The starting design was a 117-residue nanobody (VHH) modelled against the ribosomal silencing factor RsfS from Clostridia. All structures and binding effects described here were computed, and none was measured.

Target sequence: MIQTILADKKAKNIEIIDLEGKTILADRFVIATGTSVTHVKALAGEVEEMMKNNHQIMPDHIEGYHSGRWILLDYGDVVVHVFHAEERDFYSLEKLWRASRS

Starting nanobody: EVQLVESGGGLVQPGGSLRLSCVGSGRGFNNYYVGWYRQAPGQEPEFLARIRGSGRTKYADSVKGRFTISRDLAKSTVYLQMDYLKPEDTAVYYCNAVHLSLQEQAWGQGTQVTVSS

Predicted structure:
Amino acid sequence: MIQTILADKKAKNIEIIDLEGKTILADRFVIATGTSVTHVKALAGEVEEMMKNNHQIMPDHIEGYHSGRWILLDYGDVVVHVFHAEERDFYSLEKLWRASRS
Amino acid sequence: EVQLVESGGGLVQPGGSLRLSCVGSGRGFNNYYVGWYRQAPGQEPEFLARIRGSGRTKYADSVKGRFTISRDLAKSTVYLQMDYLKPEDTAVYYCNAVHLSLQEQAWGQGTQVTVSS
Repeated sequence: MIQTILADKKAKNIEIIDLEGKTILADRFVIATGTSVTHVKALAGEVEEMMKNNHQIMPDHIEGYHSGRWILLDYGDVVVHVFHAEERDFYSLEKLWRASRS
Repeated sequence: EVQLVESGGGLVQPGGSLRLSCVGSGRGFNNYYVGWYRQAPGQEPEFLARIRGSGRTKYADSVKGRFTISRDLAKSTVYLQMDYLKPEDTAVYYCNAVHLSLQEQAWGQGTQVTVSS
């Protein structure tokens, strides 16, 4: 499970948001925080490596590896978000899916 | 900025078929998360289907087996094929596109689908 991988690598503030099958975005977000750019990249890399090696699952889409401030790993029904601590409070993923229509 | 235009709605008899189109314009549309919702009067919007750039799809249980989402990347178009339509499918159908990392989204104006004898 992705959250176990993140916990084993000491991610902070791991949160799972169940999107209840009601959105075009995903079924679930898994959100975690790294304490540095290096930690964020390591967390995302470990998720990718363990999913590939242990489950033979590759992401459909990856963003943000170069900056290390917000890395997104899209596994289809699950989207993994790894934030740098400084970025976590500036983004509200809930606004994107809870306010599906405005 | 991305703009969406839906088309293909109309009046159809129960058991009939329609194909909706959502044409995206603007930079990077093929990198957006795209899918369809519908909304009947007095009700909350209902998620129907989504498709990734990879081709991976997902459907709401209410339409699985009857609706098929697809896309043509060269035409920047996402389709919703609707078969075996029922009166309860009557609604305004909306295309929605979201760029998750940029936190931007667009909605089309909607296209009316009416299933009635």

Residues are numbered sequentially along each chain, without an antibody numbering scheme. The nanobody sat with its framework face against a target loop running from Lys22 to Asp27. The target's Ile24 was surrounded by the binder's Tyr33, Tyr37, Phe47, Arg50 and Asn96, while its neighbour Leu25 lay against the binder's Tyr33 and Val98. CDR2 supplied positive charge: Arg50 and Lys58 paired with the target's Asp27 and Asp77, Arg52 with Asp74, and Arg56 with Asp60.

Each mutant was compared with the parent sequence, meaning the best design up to that point. Mutations always refer to the nanobody.

The R52H mutant, set against the parent sequence, was predicted to be a far weaker binder. In CDR2, Arg52 had formed a salt bridge with the target's Asp74 and hydrogen bonds to the backbone of Leu25 and Gly76. Histidine is shorter and mostly uncharged, so it probably could not span these partners. The mutant had no reliable placement on the target and was discarded.

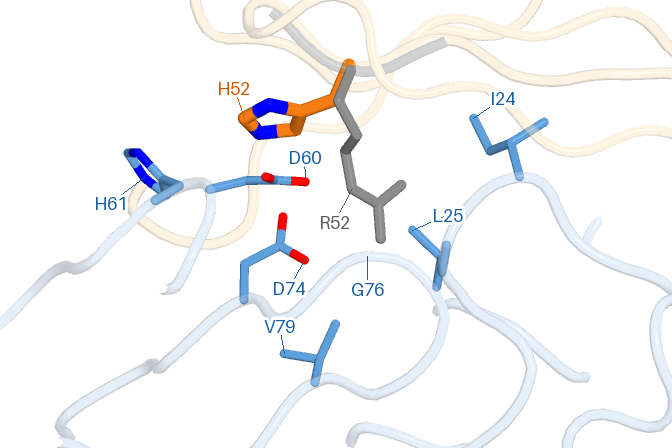
R52H laid onto the parent's pose, with the old side chain gray, the new one orange and target residues, including Leu25, Asp74 and Gly76, blue. Throughout, dashed lines are the polar contacts of just the one model drawn; only those that persist from model to model count as bonds in the text.

V34F probably impaired binding severely. Val34, in CDR1, only grazed the target's Ile24, so lost contacts do not explain why the mutant found no clear binding position. This side chain usually points into a nanobody's core, where a phenyl ring might disturb the surface above it.

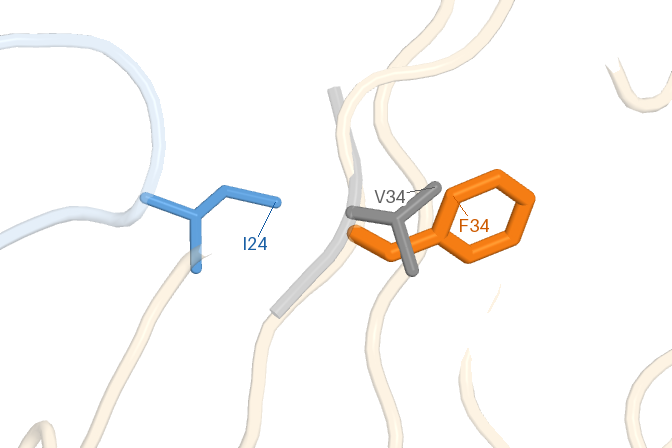
V34F beside the target's Ile24.

With Y33H, the prediction was much worse binding. Tyr33 of CDR1 had rested on the target's Ile24 and Leu25, and the mutant could not be placed with any certainty. A smaller, more polar ring is plausibly a poor cover for two aliphatic side chains.

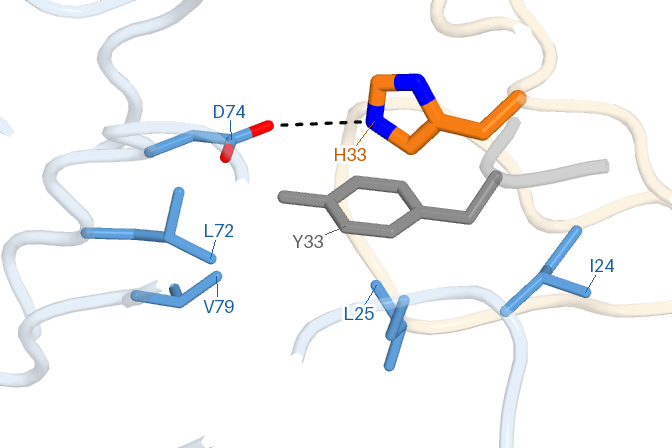
Y33H near the target's Ile24, Leu25 and Asp74.

The Q103M mutant came out as a far weaker binder in the calculation. Gln103, in CDR3, had leaned on the target's Tyr91. Methionine keeps roughly the same reach but gives up the polar amide, and no dependable complex emerged. That single contact does little to explain so large an effect.

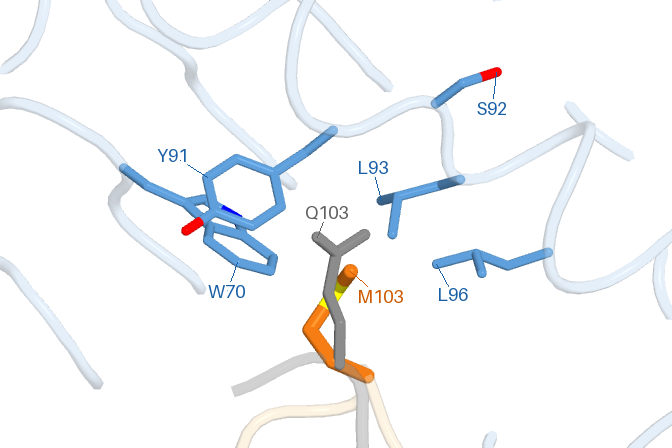
Q103M near the target's Trp70, Tyr91 and Leu93.

K58G+S101A+Q103A was expected to weaken binding greatly, and its position on the target was uncertain. Glycine removed the CDR2 lysine that had paired with the target's Asp27 and Asp77. In CDR3, the alanines replaced Ser101, which brushed the target's Trp70 and Tyr91, and Gln103, which lay against Tyr91. The lost charge is a reasonable suspect, but the three effects cannot be separated.

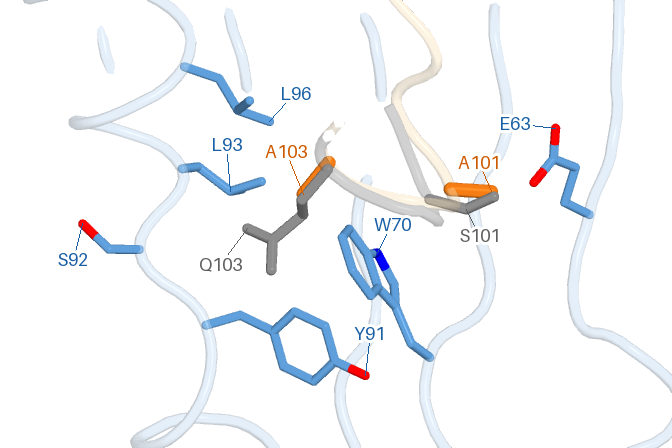
S101A and Q103A laid onto the parent's pose, near the target's Trp70 and Tyr91.

For Q103E, the computed result was plainly worse binding. Glutamate lay against the target's Tyr91 just as glutamine had, so the contacts offer no explanation. The two side chains have nearly the same shape, which suggests that the added negative charge was unwelcome or that the amide mattered. Gln103 stayed.

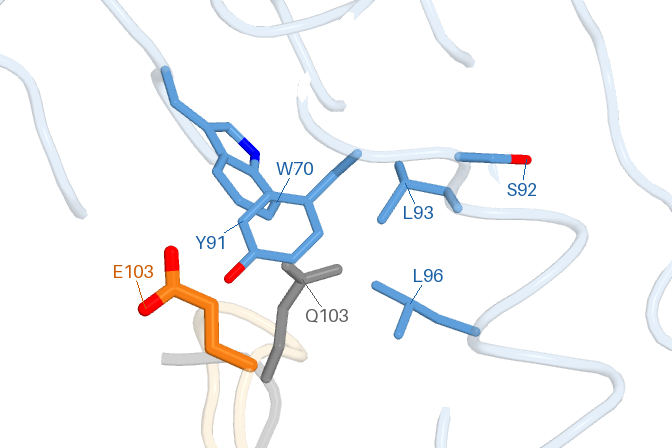
Q103E beside the target's Tyr91, with Trp70 and Leu93.

Y33F+R50S+S54R was predicted to bind far more weakly than the parent sequence and gave no trustworthy pose. It took the hydroxyl from the ring covering the target's Ile24 and Leu25, and put a bulky arginine where CDR2's Ser54 had hydrogen-bonded to the target's Asp60. It also removed Arg50, which had bridged the target's Asp27 and Asp77, bonded to the Thr23 backbone and lain along Ile24 and Ala26. Serine could hardly do all that, although this mutant did not isolate its effect.

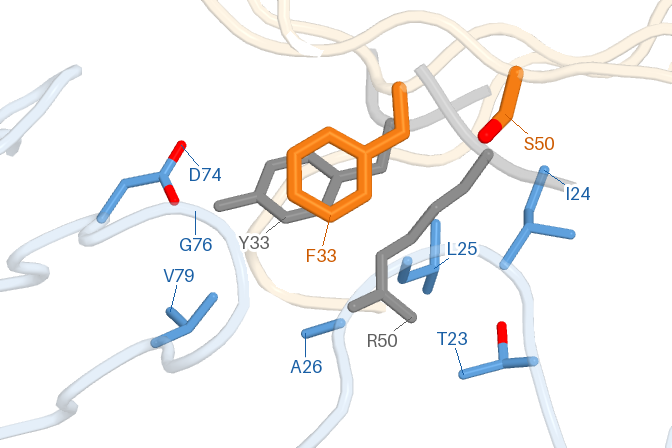
R50S and Y33F near the target's Thr23, Ile24, Leu25 and Ala26.

Y33H+R50K+L100Y probably impaired binding by a wide margin, again leaving the placement unresolved. Lysine kept the charge of Arg50 but lacked its branched hydrogen-bonding head. In CDR3, tyrosine replaced a leucine that only skimmed the target's Trp70, Leu72 and His81. Because Y33H alone had been predicted to do great harm, this result said little about the other two mutations.

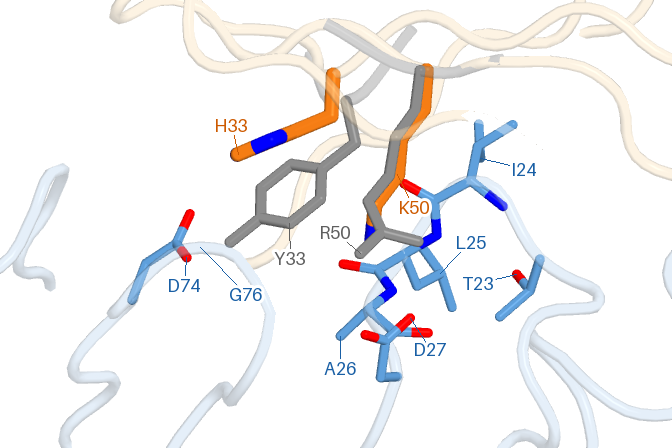
R50K and Y33H laid onto the parent's pose, near the target's Thr23, Ile24, Leu25 and Asp27.

Y33F on its own bound worse in the model, though less drastically than Y33H. The ring kept the target's Leu25 but exchanged Ile24 for Asp74. New contacts elsewhere, including the binder's Phe47 with the target's Gly21 and the binder's Leu100 with the target's His61, did not compensate. A six-membered ring seemed to preserve docking, with the hydroxyl perhaps suiting the polar edge of this patch.

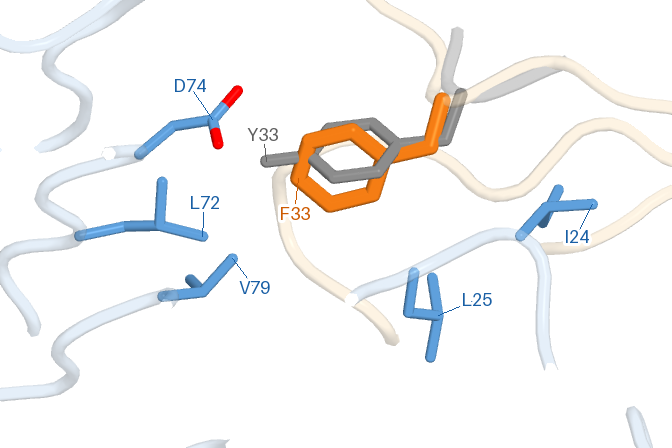
Y33F near the target's Ile24, Leu25 and Asp74.

The S54D mutant was modelled as a far weaker binder than the parent sequence. Ser54 had hydrogen-bonded to the target's Asp60, and the mutation put a second carboxylate at that spot. Repulsion is the likely reason that no convincing complex formed.

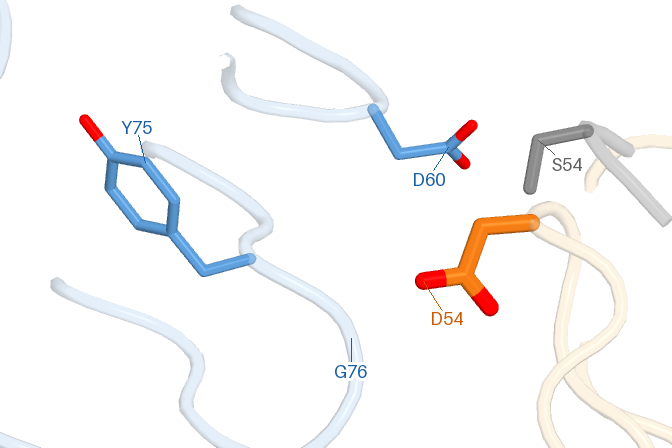
S54D near the target's Asp60, Tyr75 and Gly76.

Y33R probably cost a great deal of binding, and the mutant had no well-defined pose. Arginine might seem a good match for the nearby Asp74 of the target, but Tyr33 had been covering the target's Ile24 and Leu25. A flexible, charged chain presumably made a poor substitute for that ring.

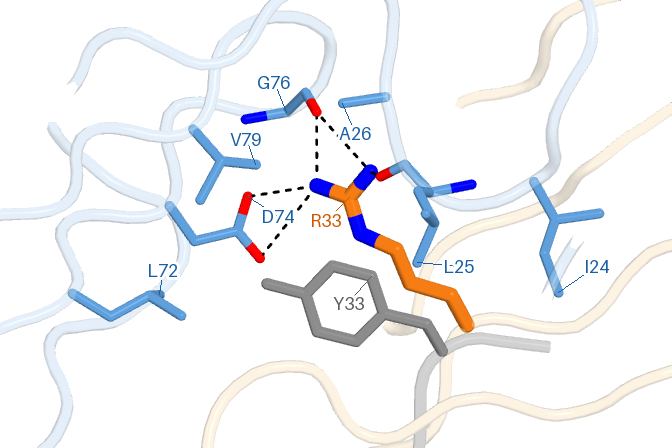
Y33R near the target's Ile24, Leu25 and Asp74.

With S101L, predicted binding was much worse. Ser101 had made only glancing contact with the target's Trp70 and Tyr91, and the leucine mutant could not be docked reliably. The old contacts leave this unexplained, although a branched, nonpolar side chain may fit badly near the target's Glu63.

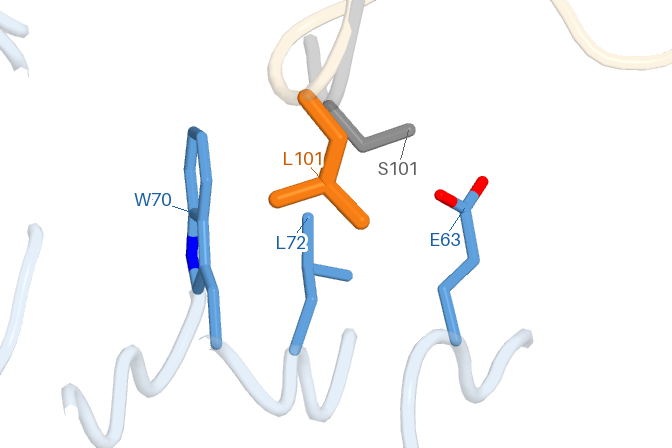
S101L laid onto the parent's pose, near the target's Glu63, Trp70 and Leu72.

The N30S+V98R+S101R mutant was predicted to be a stronger binder than the parent sequence. Position 30, in CDR1, made no lasting target contact before or after. In CDR3, Arg98 lay along the target's Ile24 and Leu25, where valine had reached only Leu25. Arg101 formed a salt bridge with the target's Glu63, hydrogen-bonded to the Trp70 backbone and rested against Trp70 and Leu72. Elsewhere, the binder's Tyr33 gained contact with the target's His61 and Asp74, and the binder's Leu100 with the target's Leu25.

Arginine offers a long nonpolar stem and a charged tip, which could explain why it suited position 101 when leucine had not. No mutation could be credited individually, however, and all three passed into the new parent sequence.

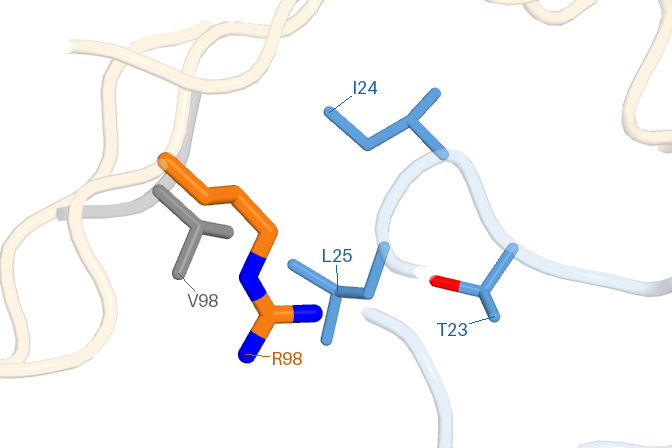
V98R near the target's Thr23, Ile24 and Leu25.

Y33I probably impaired binding severely. In the new parent, Tyr33 touched the target's Leu25 and His61 and hydrogen-bonded to Asp74, whereas isoleucine reached only Ile24 and Leu25. The binder's Arg50 and Arg52 also lost bonds to the target's backbone, and new salt bridges to the target's Asp60 and Glu20 did not make up for the changes. Hydrophobicity alone was evidently insufficient: tyrosine's combination of ring, reach and hydroxyl had outperformed every replacement.

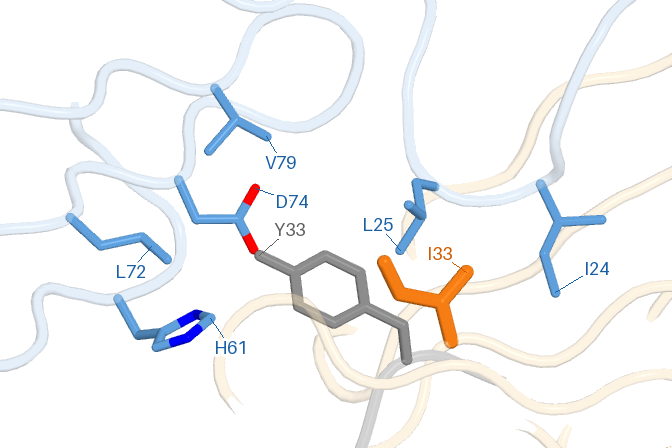
Y33I near the target's Ile24, Leu25, His61 and Asp74.

For L100Y, the calculation gave plainly better binding. Leu100 had by now settled against the target's Leu25, Phe29 and Leu72. Tyrosine kept Leu72, reached His61 and hydrogen-bonded to Asp74. The binder's Tyr33 gave up those last two partners and moved onto the target's Ile24 and Val79, while the binder's Tyr37 gained a hydrogen bond to the target's Thr23.

The two tyrosines at 33 and 100 appeared to divide the work, one covering nonpolar surface and the other satisfying the aspartate. L100Y joined the parent sequence. Its earlier appearance in a poorly ranked triple mutant, on a different parent, had been no guide to its value here.

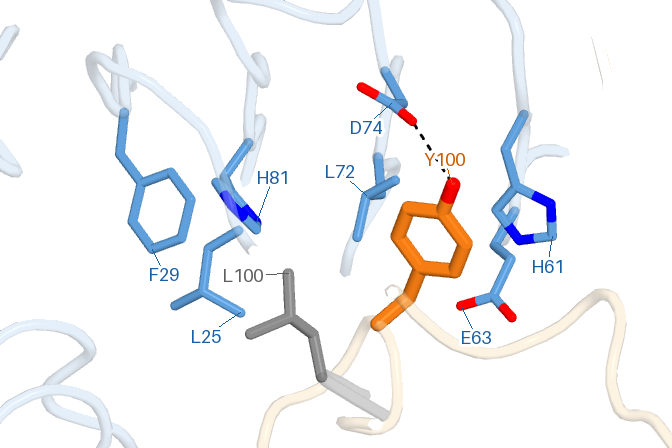
L100Y near the target's Leu25, Phe29, His61, Leu72 and Asp74.

The N31D mutant, set against the parent sequence, was predicted to be a roughly equivalent binder. Asn31, in CDR1, had scarcely reached the target's His61 and Glu63. Aspartate brought a like charge close to Glu63, and the binder's Leu102 lost contact with the target's Leu96. Solvent may have softened the repulsion at this peripheral position. With no gain, Asn31 was retained.

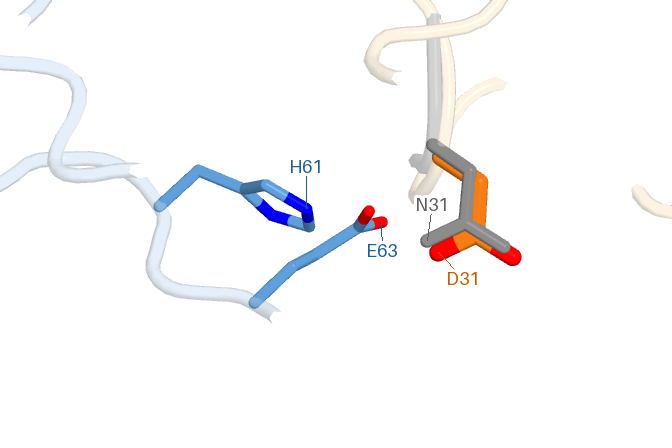
N31D near the target's His61 and Glu63.

K58Q+R98N+Y100W was expected to impair binding heavily, and no credible pose was found. Glutamine could not keep Lys58's salt bridge to the target's Asp27. Asparagine was much shorter than Arg98, which now lay on the target's Leu25 and hydrogen-bonded to its Ser100 and Leu96 backbone. Tryptophan lacked the hydroxyl that the binder's Tyr100 offered to the target's Asp74. Any of these losses could have contributed.

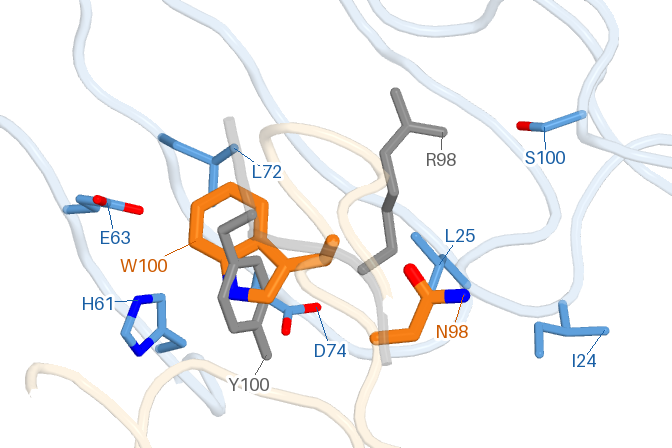
Y100W and R98N near the target's Leu25, His61, Asp74 and Ser100.

V34F, made this time in the improved parent, again bound far worse in the model. Phenylalanine, like valine, hardly met the target's Ile24, but its neighbours rearranged. The binder's Tyr33 left the target's Ile24 and Val79 for Asp74, and the binder's Tyr37 lost its bond to the target's Thr23. This fits an indirect effect, with extra bulk disturbing the side chains that did the binding.

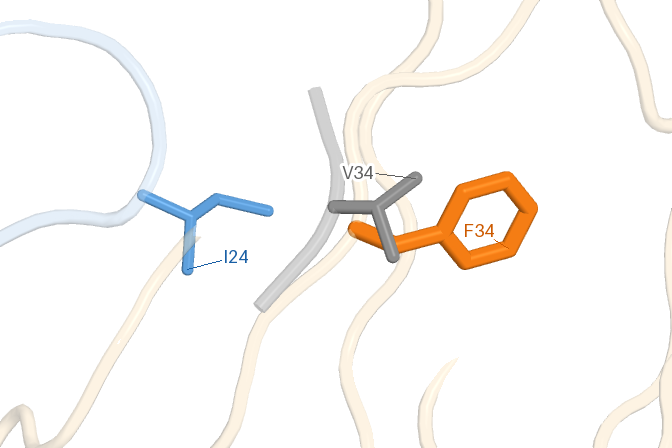
V34F beside the target's Ile24.

The L102G mutant was computed to be a far weaker binder than the parent sequence. Leu102, in CDR3, had nestled against the target's Leu25, Phe29 and Leu96, while glycine kept only a faint contact with Leu96. The binder's Arg98 also lost its hydrogen bond to the target's Ser100. Removing the side chain probably uncovered a hydrophobic patch and loosened the loop, so leucine was kept.

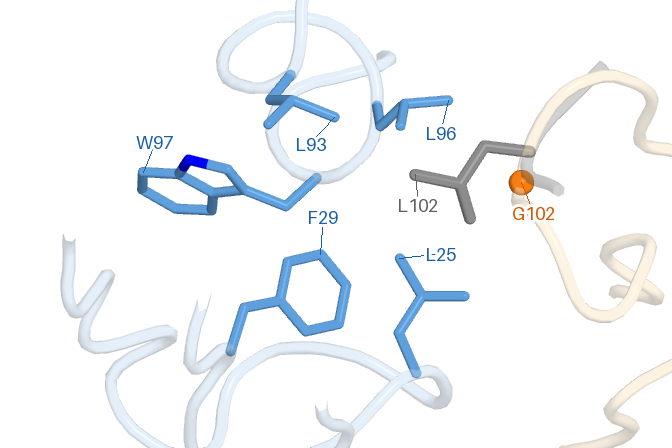
L102G near the target's Leu25, Phe29 and Leu96.

The best design overall carried N30S+V98R+L100Y+S101R. It was predicted to bind far better than the starting design, with moderate confidence in the modelled interface.

Final nanobody: EVQLVESGGGLVQPGGSLRLSCVGSGRGFSNYYVGWYRQAPGQEPEFLARIRGSGRTKYADSVKGRFTISRDLAKSTVYLQMDYLKPEDTAVYYCNARHYRLQEQAWGQGTQVTVSS

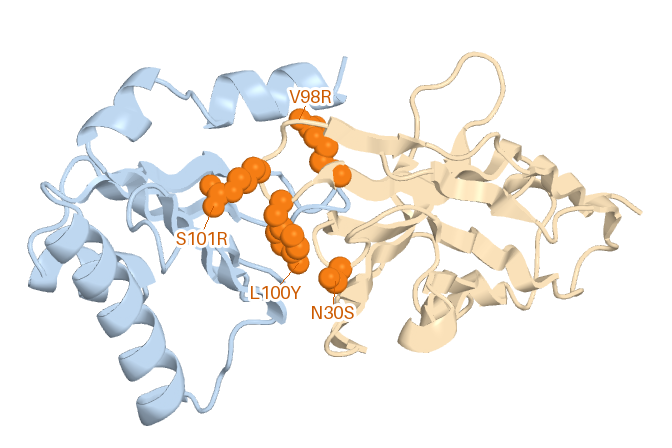
The final complex, with the target pale blue, the binder pale orange and the side chains that differ from the start as orange spheres.

Taken together, the predictions favored a binder that enclosed the target's Ile24 and Leu25 while meeting the surrounding acidic residues with positive charges and hydrogen-bond donors. Around that loop, tyrosine was preferred at binder position 33. The binder's Tyr37, Phe47 and Asn96 also lined the site, although they were never varied. In CDR2, the models favored Arg52 against the target's Asp74 and a small, neutral Ser54 beside Asp60. The binder's Arg50, Arg56 and Lys58 added salt bridges, but none was tested alone.

In CDR3, the predictions favored Tyr100 for bonding to the target's Asp74 and Leu102 for covering the target's Leu25, Phe29 and Leu96. Long, positive side chains at binder positions 98 and 101, reaching the target's Ser100 and Glu63 respectively, were supported only as part of a group with N30S. The changes to avoid, by these calculations, were replacing Tyr33 or Arg52, adding bulk at 34, placing an acid at 54, putting leucine at 101, stripping the side chain from 102, and exchanging Gln103 for glutamate or methionine.